Engineer: The target is an aspartyl protease from Bacillota, possibly a single domain of it: MKLELVNRLLEVEMTISYKGKTKIIDKLVIDTGAAHTLISSDIVEEIGIYFENGDPLVSAYGIGGEEYSFRKPVDFIKLGTHEIPEMKLDFGNLDDWGINGLIGLDILMNGKFIIDLEKLELVQNH

The starting design is an 87-residue minibinder: VTYELRPIDPDALDARRRARLERARHADPAPRALRSRGVREVLKSVQPDGSVLLVAITEDDAGRRWANVYDADADESVTVPVEVVEL

Modelled complex:
């Protein structure tokens, strides 16, 4: 799939499904330095994703300092043709970043993706 | 320390929930609080070893407040009804 280079960042789109409601999330940045994928909590409330009692609340260090997120399993994610069922994602505040999330190693390694910086492509190795 | 988290019915808690809440008993507001529907406030409690324990405070339709404290070792959150007391 093609990567879009925006403000020196590699952007993609990804589909999230939660309790039968689906949304395509744009402005997702490929981040090999992130262990866990992080999605803006604001943009997923329309499909019913919000903090509920029992959800893990976690912290991580980001460029803007310490960030807080909640972790929740979704029905699936789809990145290109790759689908991961029952994927646990982190959801947090990204107001200061102008992006909707970070695609981390959890998704990139599960899908065995190759980042081709010459062709600006995200390719699965099979 | 800004807040004390007091369980509403401490005798109804099992030992695990009591121990987890006791670790989070004294807490401060967390900067850059999580914005999500249902979260009233995020607090942080500094542990004796210097690590930080996060607490999500929720409020139900009856106006009761709940403390959500993640236990990474068990990969579970405990959720306990509390009174949030400003010190």
């Amino acid at each position: 799939m093609k990567l879009e280079l925006v403000n020196r960042l590699l952007e993609v789109e990804m589909t999230i499904s939660y309790k039968g409601k689906t949304k395509i999330i744009d402005k997702l940045v490929i981040d090999t330095g992130a262990a866990h994928t992080l999605i803006s909590s604001d943009i997923v409330e329309e499909i019913g994703i919000y903090f509920e009692n029992g959800d893990p609340l976690v912290s991580a260090y980001g460029i803007g300092g310490e960030e807080y997120s909640f972790r929740k399993p979704v029905d699936f994610i789809k990145l290109g043709t790759h689908e991961i069922p029952e994927m646990k994602l982190d959801f947090g505040n990204l107001d200061d970043w102008g992006i909707n999330g970070l695609i981390g190693l959890d998704i990139l390694m599960n899908g065995k993706f190759i980042i081709d910086l010459e062709k600006l492509e995200l390719v699965q190795n099979h | 320390v800004t807040y004390e988290l007091r369980p509403i019915d401490p005798d109804a808690l099992d030992a695990r929930r009591r121990a987890r809440l006791e670790r989070a008993r004294h807490a401060d507001p967390a900067p850059r609080a999580l914005r999500s529907r249902g979260v009233r406030e995020v607090l942080k409690s500094v542990q004796p070893d210097g690590s930080v324990l996060l607490v999500a405070i929720t409020e139900d339709d009856a106006g009761r407040r709940w403390a959500n404290v993640y236990d990474a070792d068990a990969d579970e959150s405990v959720t306990v009804p509390v009174e949030v007391v400003e010190l």

What does the site look like?

Analyst: Target Phe51, Leu57, Tyr68 and Phe70 offer hydrophobic surface, bordered by polar Asn53 and acids including Asp42 and Asp95. All structures and outcomes here are computed predictions, not measurements.

Engineer: Binder loop residue Ala30 rests against target Tyr68. What would you anticipate from A30S?

Analyst: Essentially no change in predicted binding, so the start remains the baseline. Serine adds a hydrogen bond to that tyrosine, perhaps merely replacing one to water.

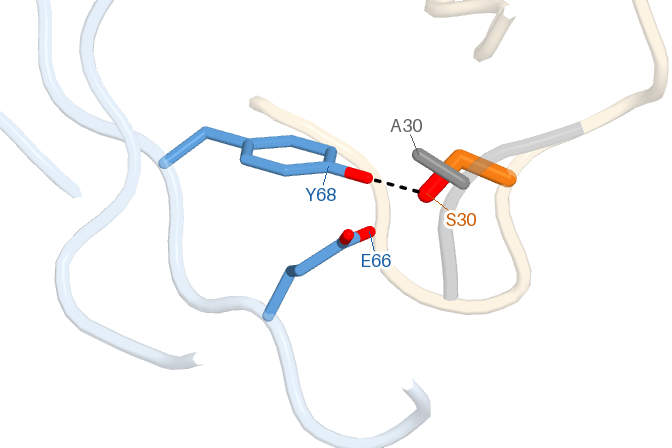
A30S near target Glu66 and Tyr68, with the old side chain gray, the new one orange and target residues blue. In every panel, a dashed line is a polar contact in that particular model; the text counts only contacts that most of the models share.

Engineer: Binder strand residue Ala56 touches target Phe51. What is A56E likely to do?

Analyst: Greatly diminish predicted binding. The candidate has no reliable placement, probably because burying a charge against an aromatic ring is costly.

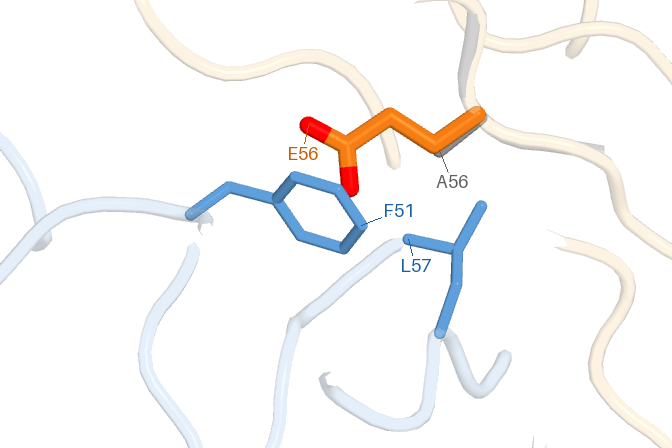
A56E overlaid on the earlier pose, with target Phe51 and Leu57.

Engineer: On the same strand, Leu54 meets target Leu57, Ser59 and Tyr68. Would I regret ordering L54Q?

Analyst: No, predicted binding improves, and this becomes the baseline. Glutamine keeps the leucine and tyrosine contacts and hydrogen-bonds to target Ser59, which may suit this partly polar spot.

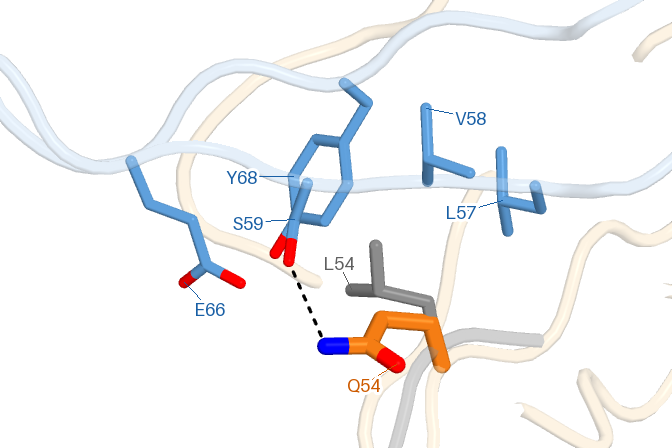
L54Q with target Leu57, Ser59 and Tyr68.

Engineer: Binder strand residue Glu76 only grazes target Gly54 and Pro56. Does E76W make the binder stick better?

Analyst: No, predicted binding is much worse, with no dependable pose. Those faint contacts don't explain the loss.

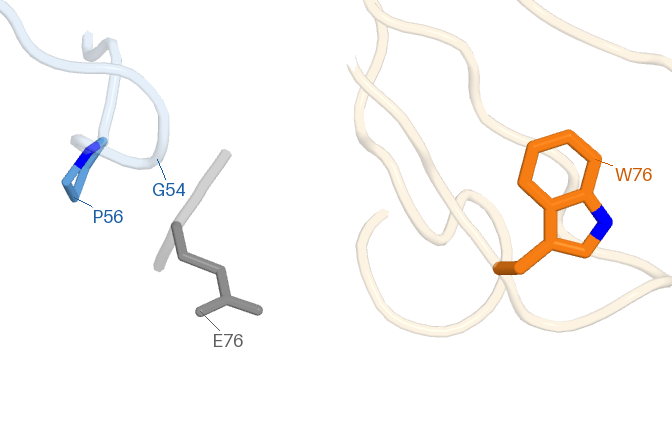
E76W overlaid on the earlier pose, with target Gly54 and Pro56.

Engineer: Binder loop residue Arg35 forms salt bridges with target Asp42 and Asp95, while its backbone hydrogen-bonds to Ser41 and Asn93. How does R35N fare together with Q54A, which removes that new glutamine?

Analyst: It is predicted to fare better, and both substitutions carry forward. Binder Asn35 keeps the bond to target Ser41, touches Asn93 and hydrogen-bonds to Asp95. Binder Ala54 still meets target Leu57 and Tyr68. The salt bridges and the bond to target Ser59 seem dispensable, but neither substitution can be credited alone.

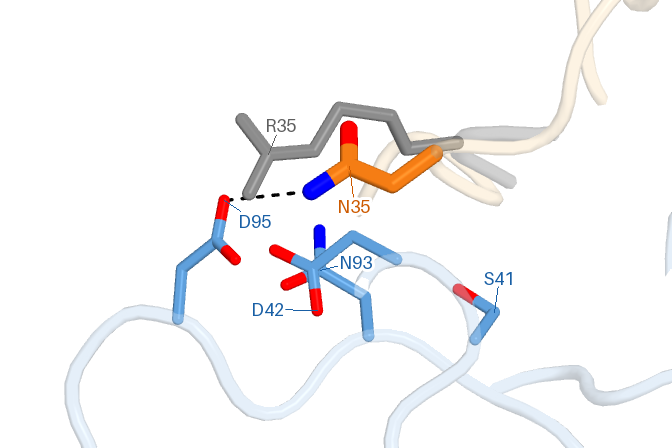
R35N with target Ser41, Asp42, Asn93 and Asp95.

Engineer: Binder loop residue Leu34 lies against target Phe51, Ser69 and Phe70. Is L34V an upgrade?

Analyst: No, a predicted downgrade. Valine touches target Tyr68, Ser69 and Phe70 but loses Phe51, suggesting it is too short.

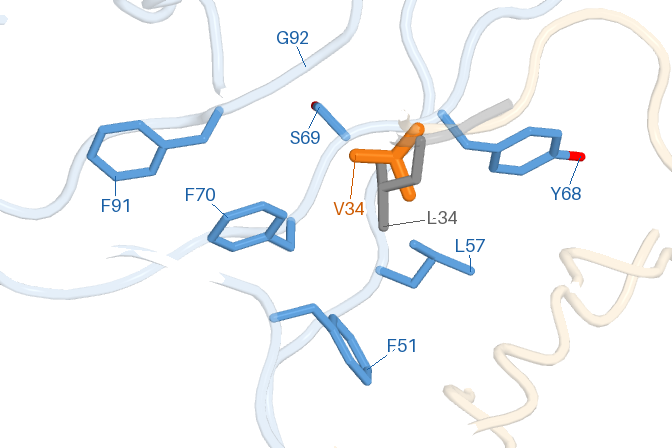
L34V with target Phe51, Tyr68, Ser69 and Phe70.

Engineer: Binder strand residue Val55 hardly reaches target Leu57. What do you expect from V55I?

Analyst: About the same predicted binding, so valine stays. Isoleucine makes equally marginal contact, so its extra carbon probably adds little.

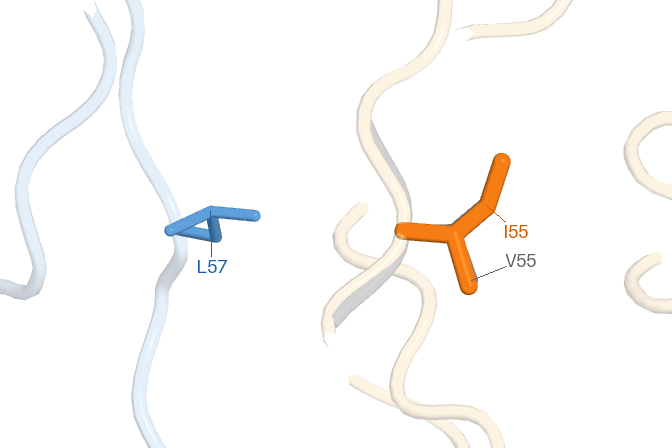
V55I with target Leu57.

Engineer: Binder loop residue Val39 sits against target Phe51. What is the likely effect of V39I?

Analyst: A large drop in predicted binding. Isoleucine still touches the ring, but binder Leu34 loses it. The added bulk may disturb a close fit.

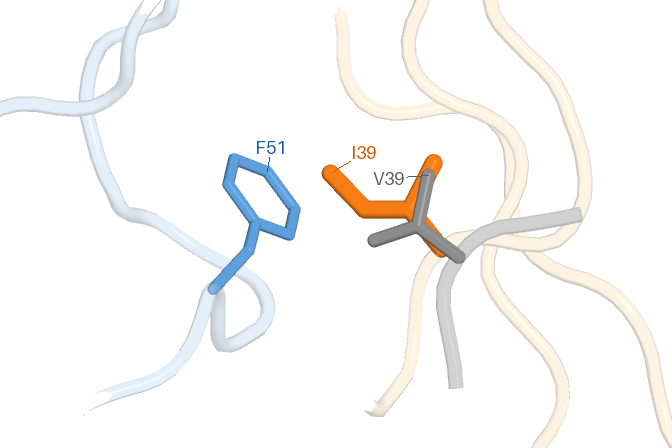
V39I with target Phe51.

Engineer: Back at binder Val55, which skims target Leu57, would I regret V55Y?

Analyst: Probably; predicted binding gets far worse. Tyrosine still scarcely reaches that leucine, and binder Ala54 loses contact with it. Since isoleucine is tolerated, the much larger ring may displace its neighbors.

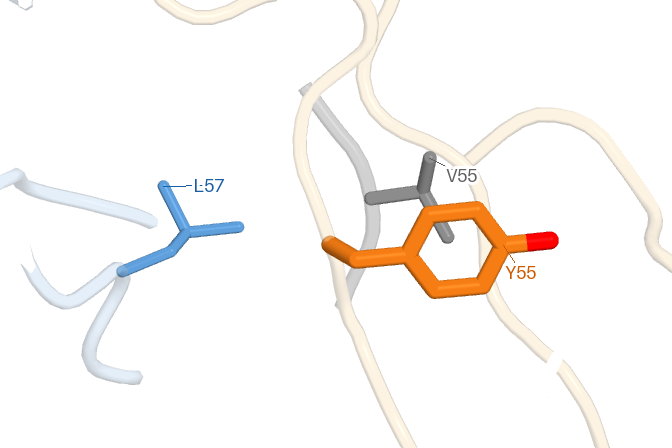
V55Y with target Leu57.

Engineer: Binder loop residue Arg37 leans on and hydrogen-bonds to target Tyr50, and its backbone bonds to Glu45. Binder strand residue Ser77 touches target Gly54. Do R37G and S77L together help?

Analyst: No, the candidate is predicted to bind far worse and cannot be placed confidently. Glycine may loosen the loop, or leucine may crowd the target backbone; their effects can't be separated.

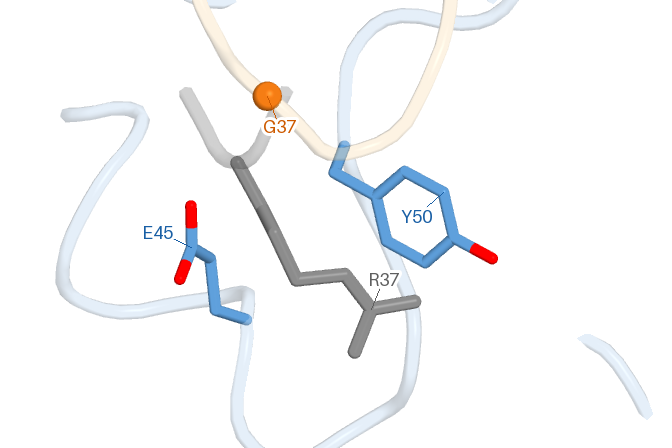
R37G overlaid on the earlier pose, with target Glu45 and Tyr50.

Engineer: Binder Leu34 still contacts target Phe51, Ser69 and Phe70. How does L34F compare with the baseline?

Analyst: It fares better in the prediction and becomes the baseline. Phenylalanine keeps those contacts, adds target Leu57 and Gly92, and forms a backbone-to-backbone hydrogen bond with target Tyr68, as does binder Arg32. The ring probably fills the hydrophobic patch more completely, settling the loop against the target strand.

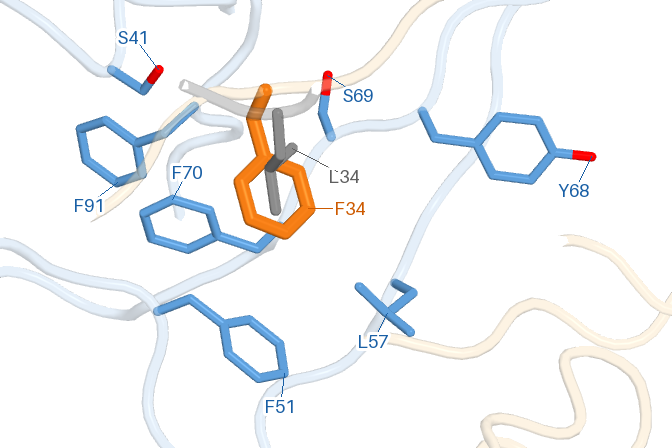
L34F with target Phe51, Leu57, Tyr68, Ser69 and Phe70.

Engineer: Binder strand residue Asn68 touches target Phe51 and hydrogen-bonds to Asn53 and the Gly54 backbone. Is N68L a step up?

Analyst: No, a steep predicted step down, leaving the pose uncertain. Leucine is similar in size, but its side chain cannot hydrogen-bond, which likely explains the loss.

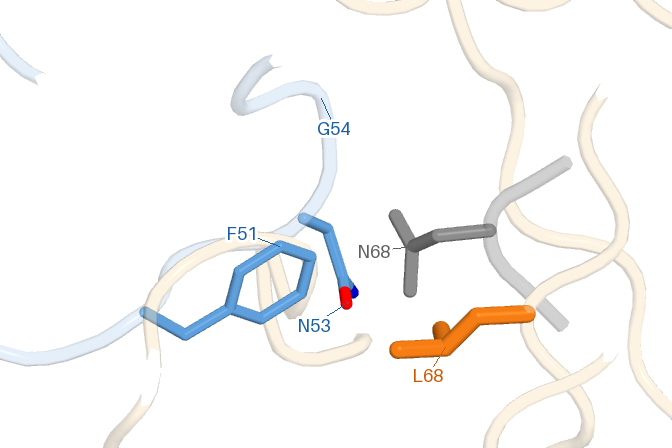
N68L overlaid on the earlier pose, with target Phe51, Asn53 and Gly54.

Engineer: Binder Phe34 spans target Phe51, Leu57 and Phe70. What would you anticipate from F34R?

Analyst: A large decline in predicted binding. Arginine instead forms salt bridges with target Asp42 and Asp95 and a hydrogen bond with Asn93. These apparently cannot compensate for vacating the hydrophobic patch.

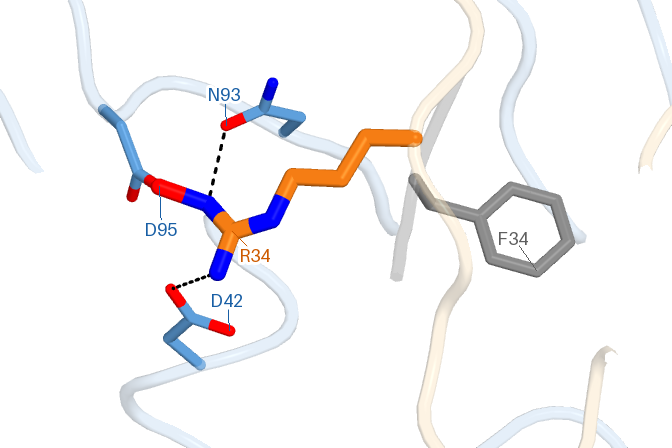
F34R with target Asp42, Asn93 and Asp95, the old binder overlaid on the new pose.

Engineer: Binder strand residue Lys44 pairs with target Glu66 and lies along Tyr68. What is K44H likely to do?

Analyst: Sharply weaken predicted binding. Histidine hydrogen-bonds to that tyrosine, but the salt bridge disappears, as does binder Phe34's backbone bond. Lysine's reach and charge probably both matter.

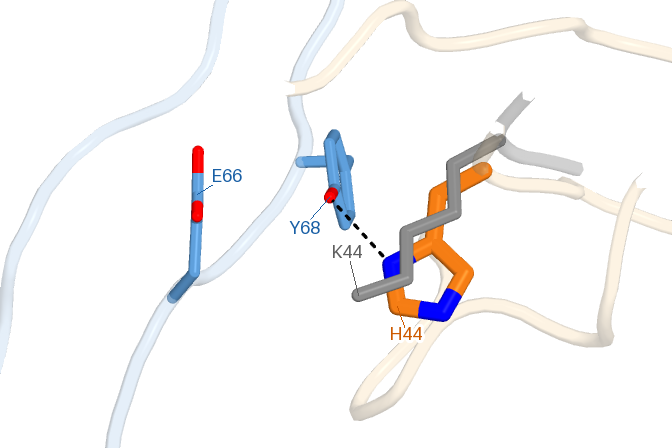
K44H with target Glu66 and Tyr68.

Engineer: Binder Val39 still touches target Phe51. Is V39R an order I'd regret?

Analyst: Probably; modelled binding is much worse. Arginine finds no stable target contact, and both backbone bonds to target Tyr68 vanish. Together with V39I, this suggests the position needs a compact hydrophobic residue.

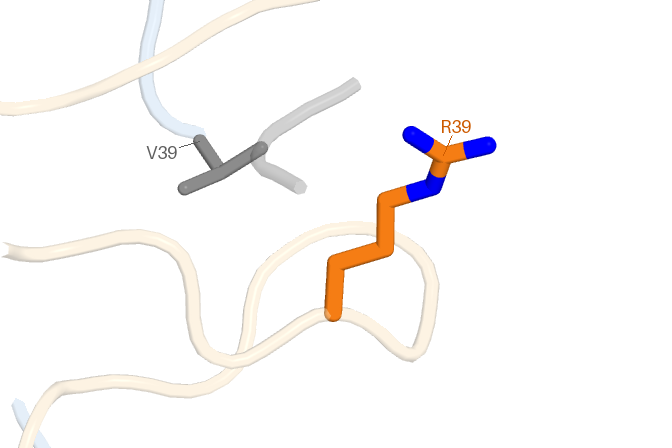
V39R, the old binder overlaid on the new pose, with no target residue near enough to draw.

Engineer: Binder Ala54 contacts target Leu57 and Tyr68, and binder Ala56 contacts target Phe51 and Leu57. Do A54Y and A56E together tighten binding?

Analyst: No, predicted binding is far worse, with no trustworthy pose. A56E is damaging alone on the starting design and could account for this, so the tyrosine's effect remains unknown.

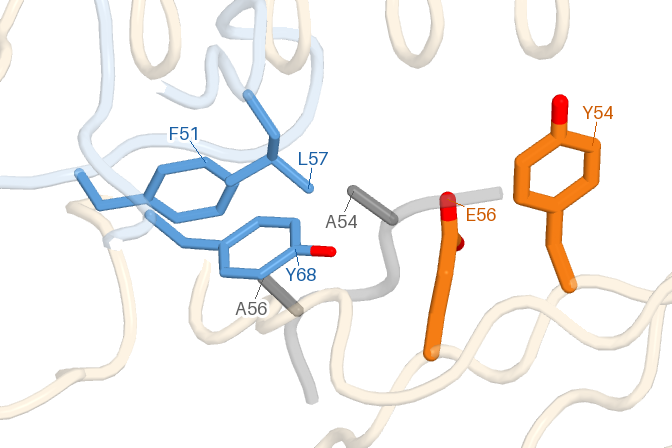
A54Y and A56E overlaid on the earlier pose, with target Phe51, Leu57 and Tyr68.

Engineer: Which candidate is best overall?

Analyst: The one carrying L34F, R35N and L54A relative to the start. Its interface is confidently modelled, and its predicted binding is far better than the starting design's: VTYELRPIDPDALDARRRARLERARHADPAPRAFNSRGVREVLKSVQPDGSVLAVAITEDDAGRRWANVYDADADESVTVPVEVVEL

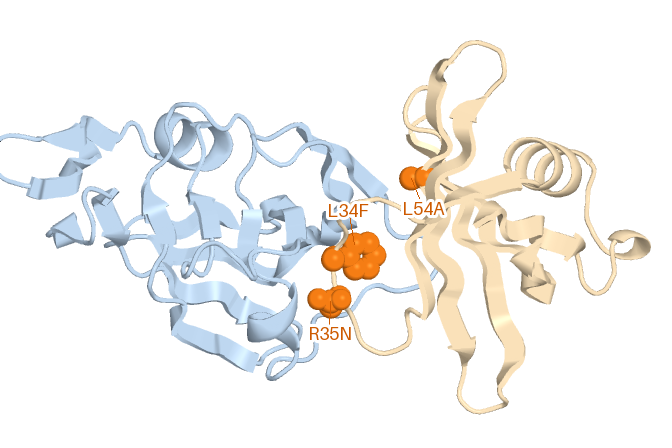
The final complex, with the target pale blue, the binder pale orange and side chains that differ from the start as orange spheres.

Engineer: What does this target want from a binder?

Analyst: The predictions favor closely fitted hydrophobic cover for target Phe51, Leu57 and Phe70: an aromatic ring at binder position 34, compact valine at 39 and small, uncharged alanine at 56. Around that core, they favor binder Asn68 for hydrogen bonds to target Asn53 and Gly54, binder Lys44 opposite target Glu66, and a loop backbone paired with target Tyr68. Binder Asn35 and Ala54 are supported only as a pair.

They disfavor charge in the hydrophobic core, extra bulk at binder position 39, and replacing binder Arg37 and Ser77 together with glycine and leucine. They also disfavor large aromatics at binder positions 55 and 76, so a residue with little target contact is not necessarily free to change.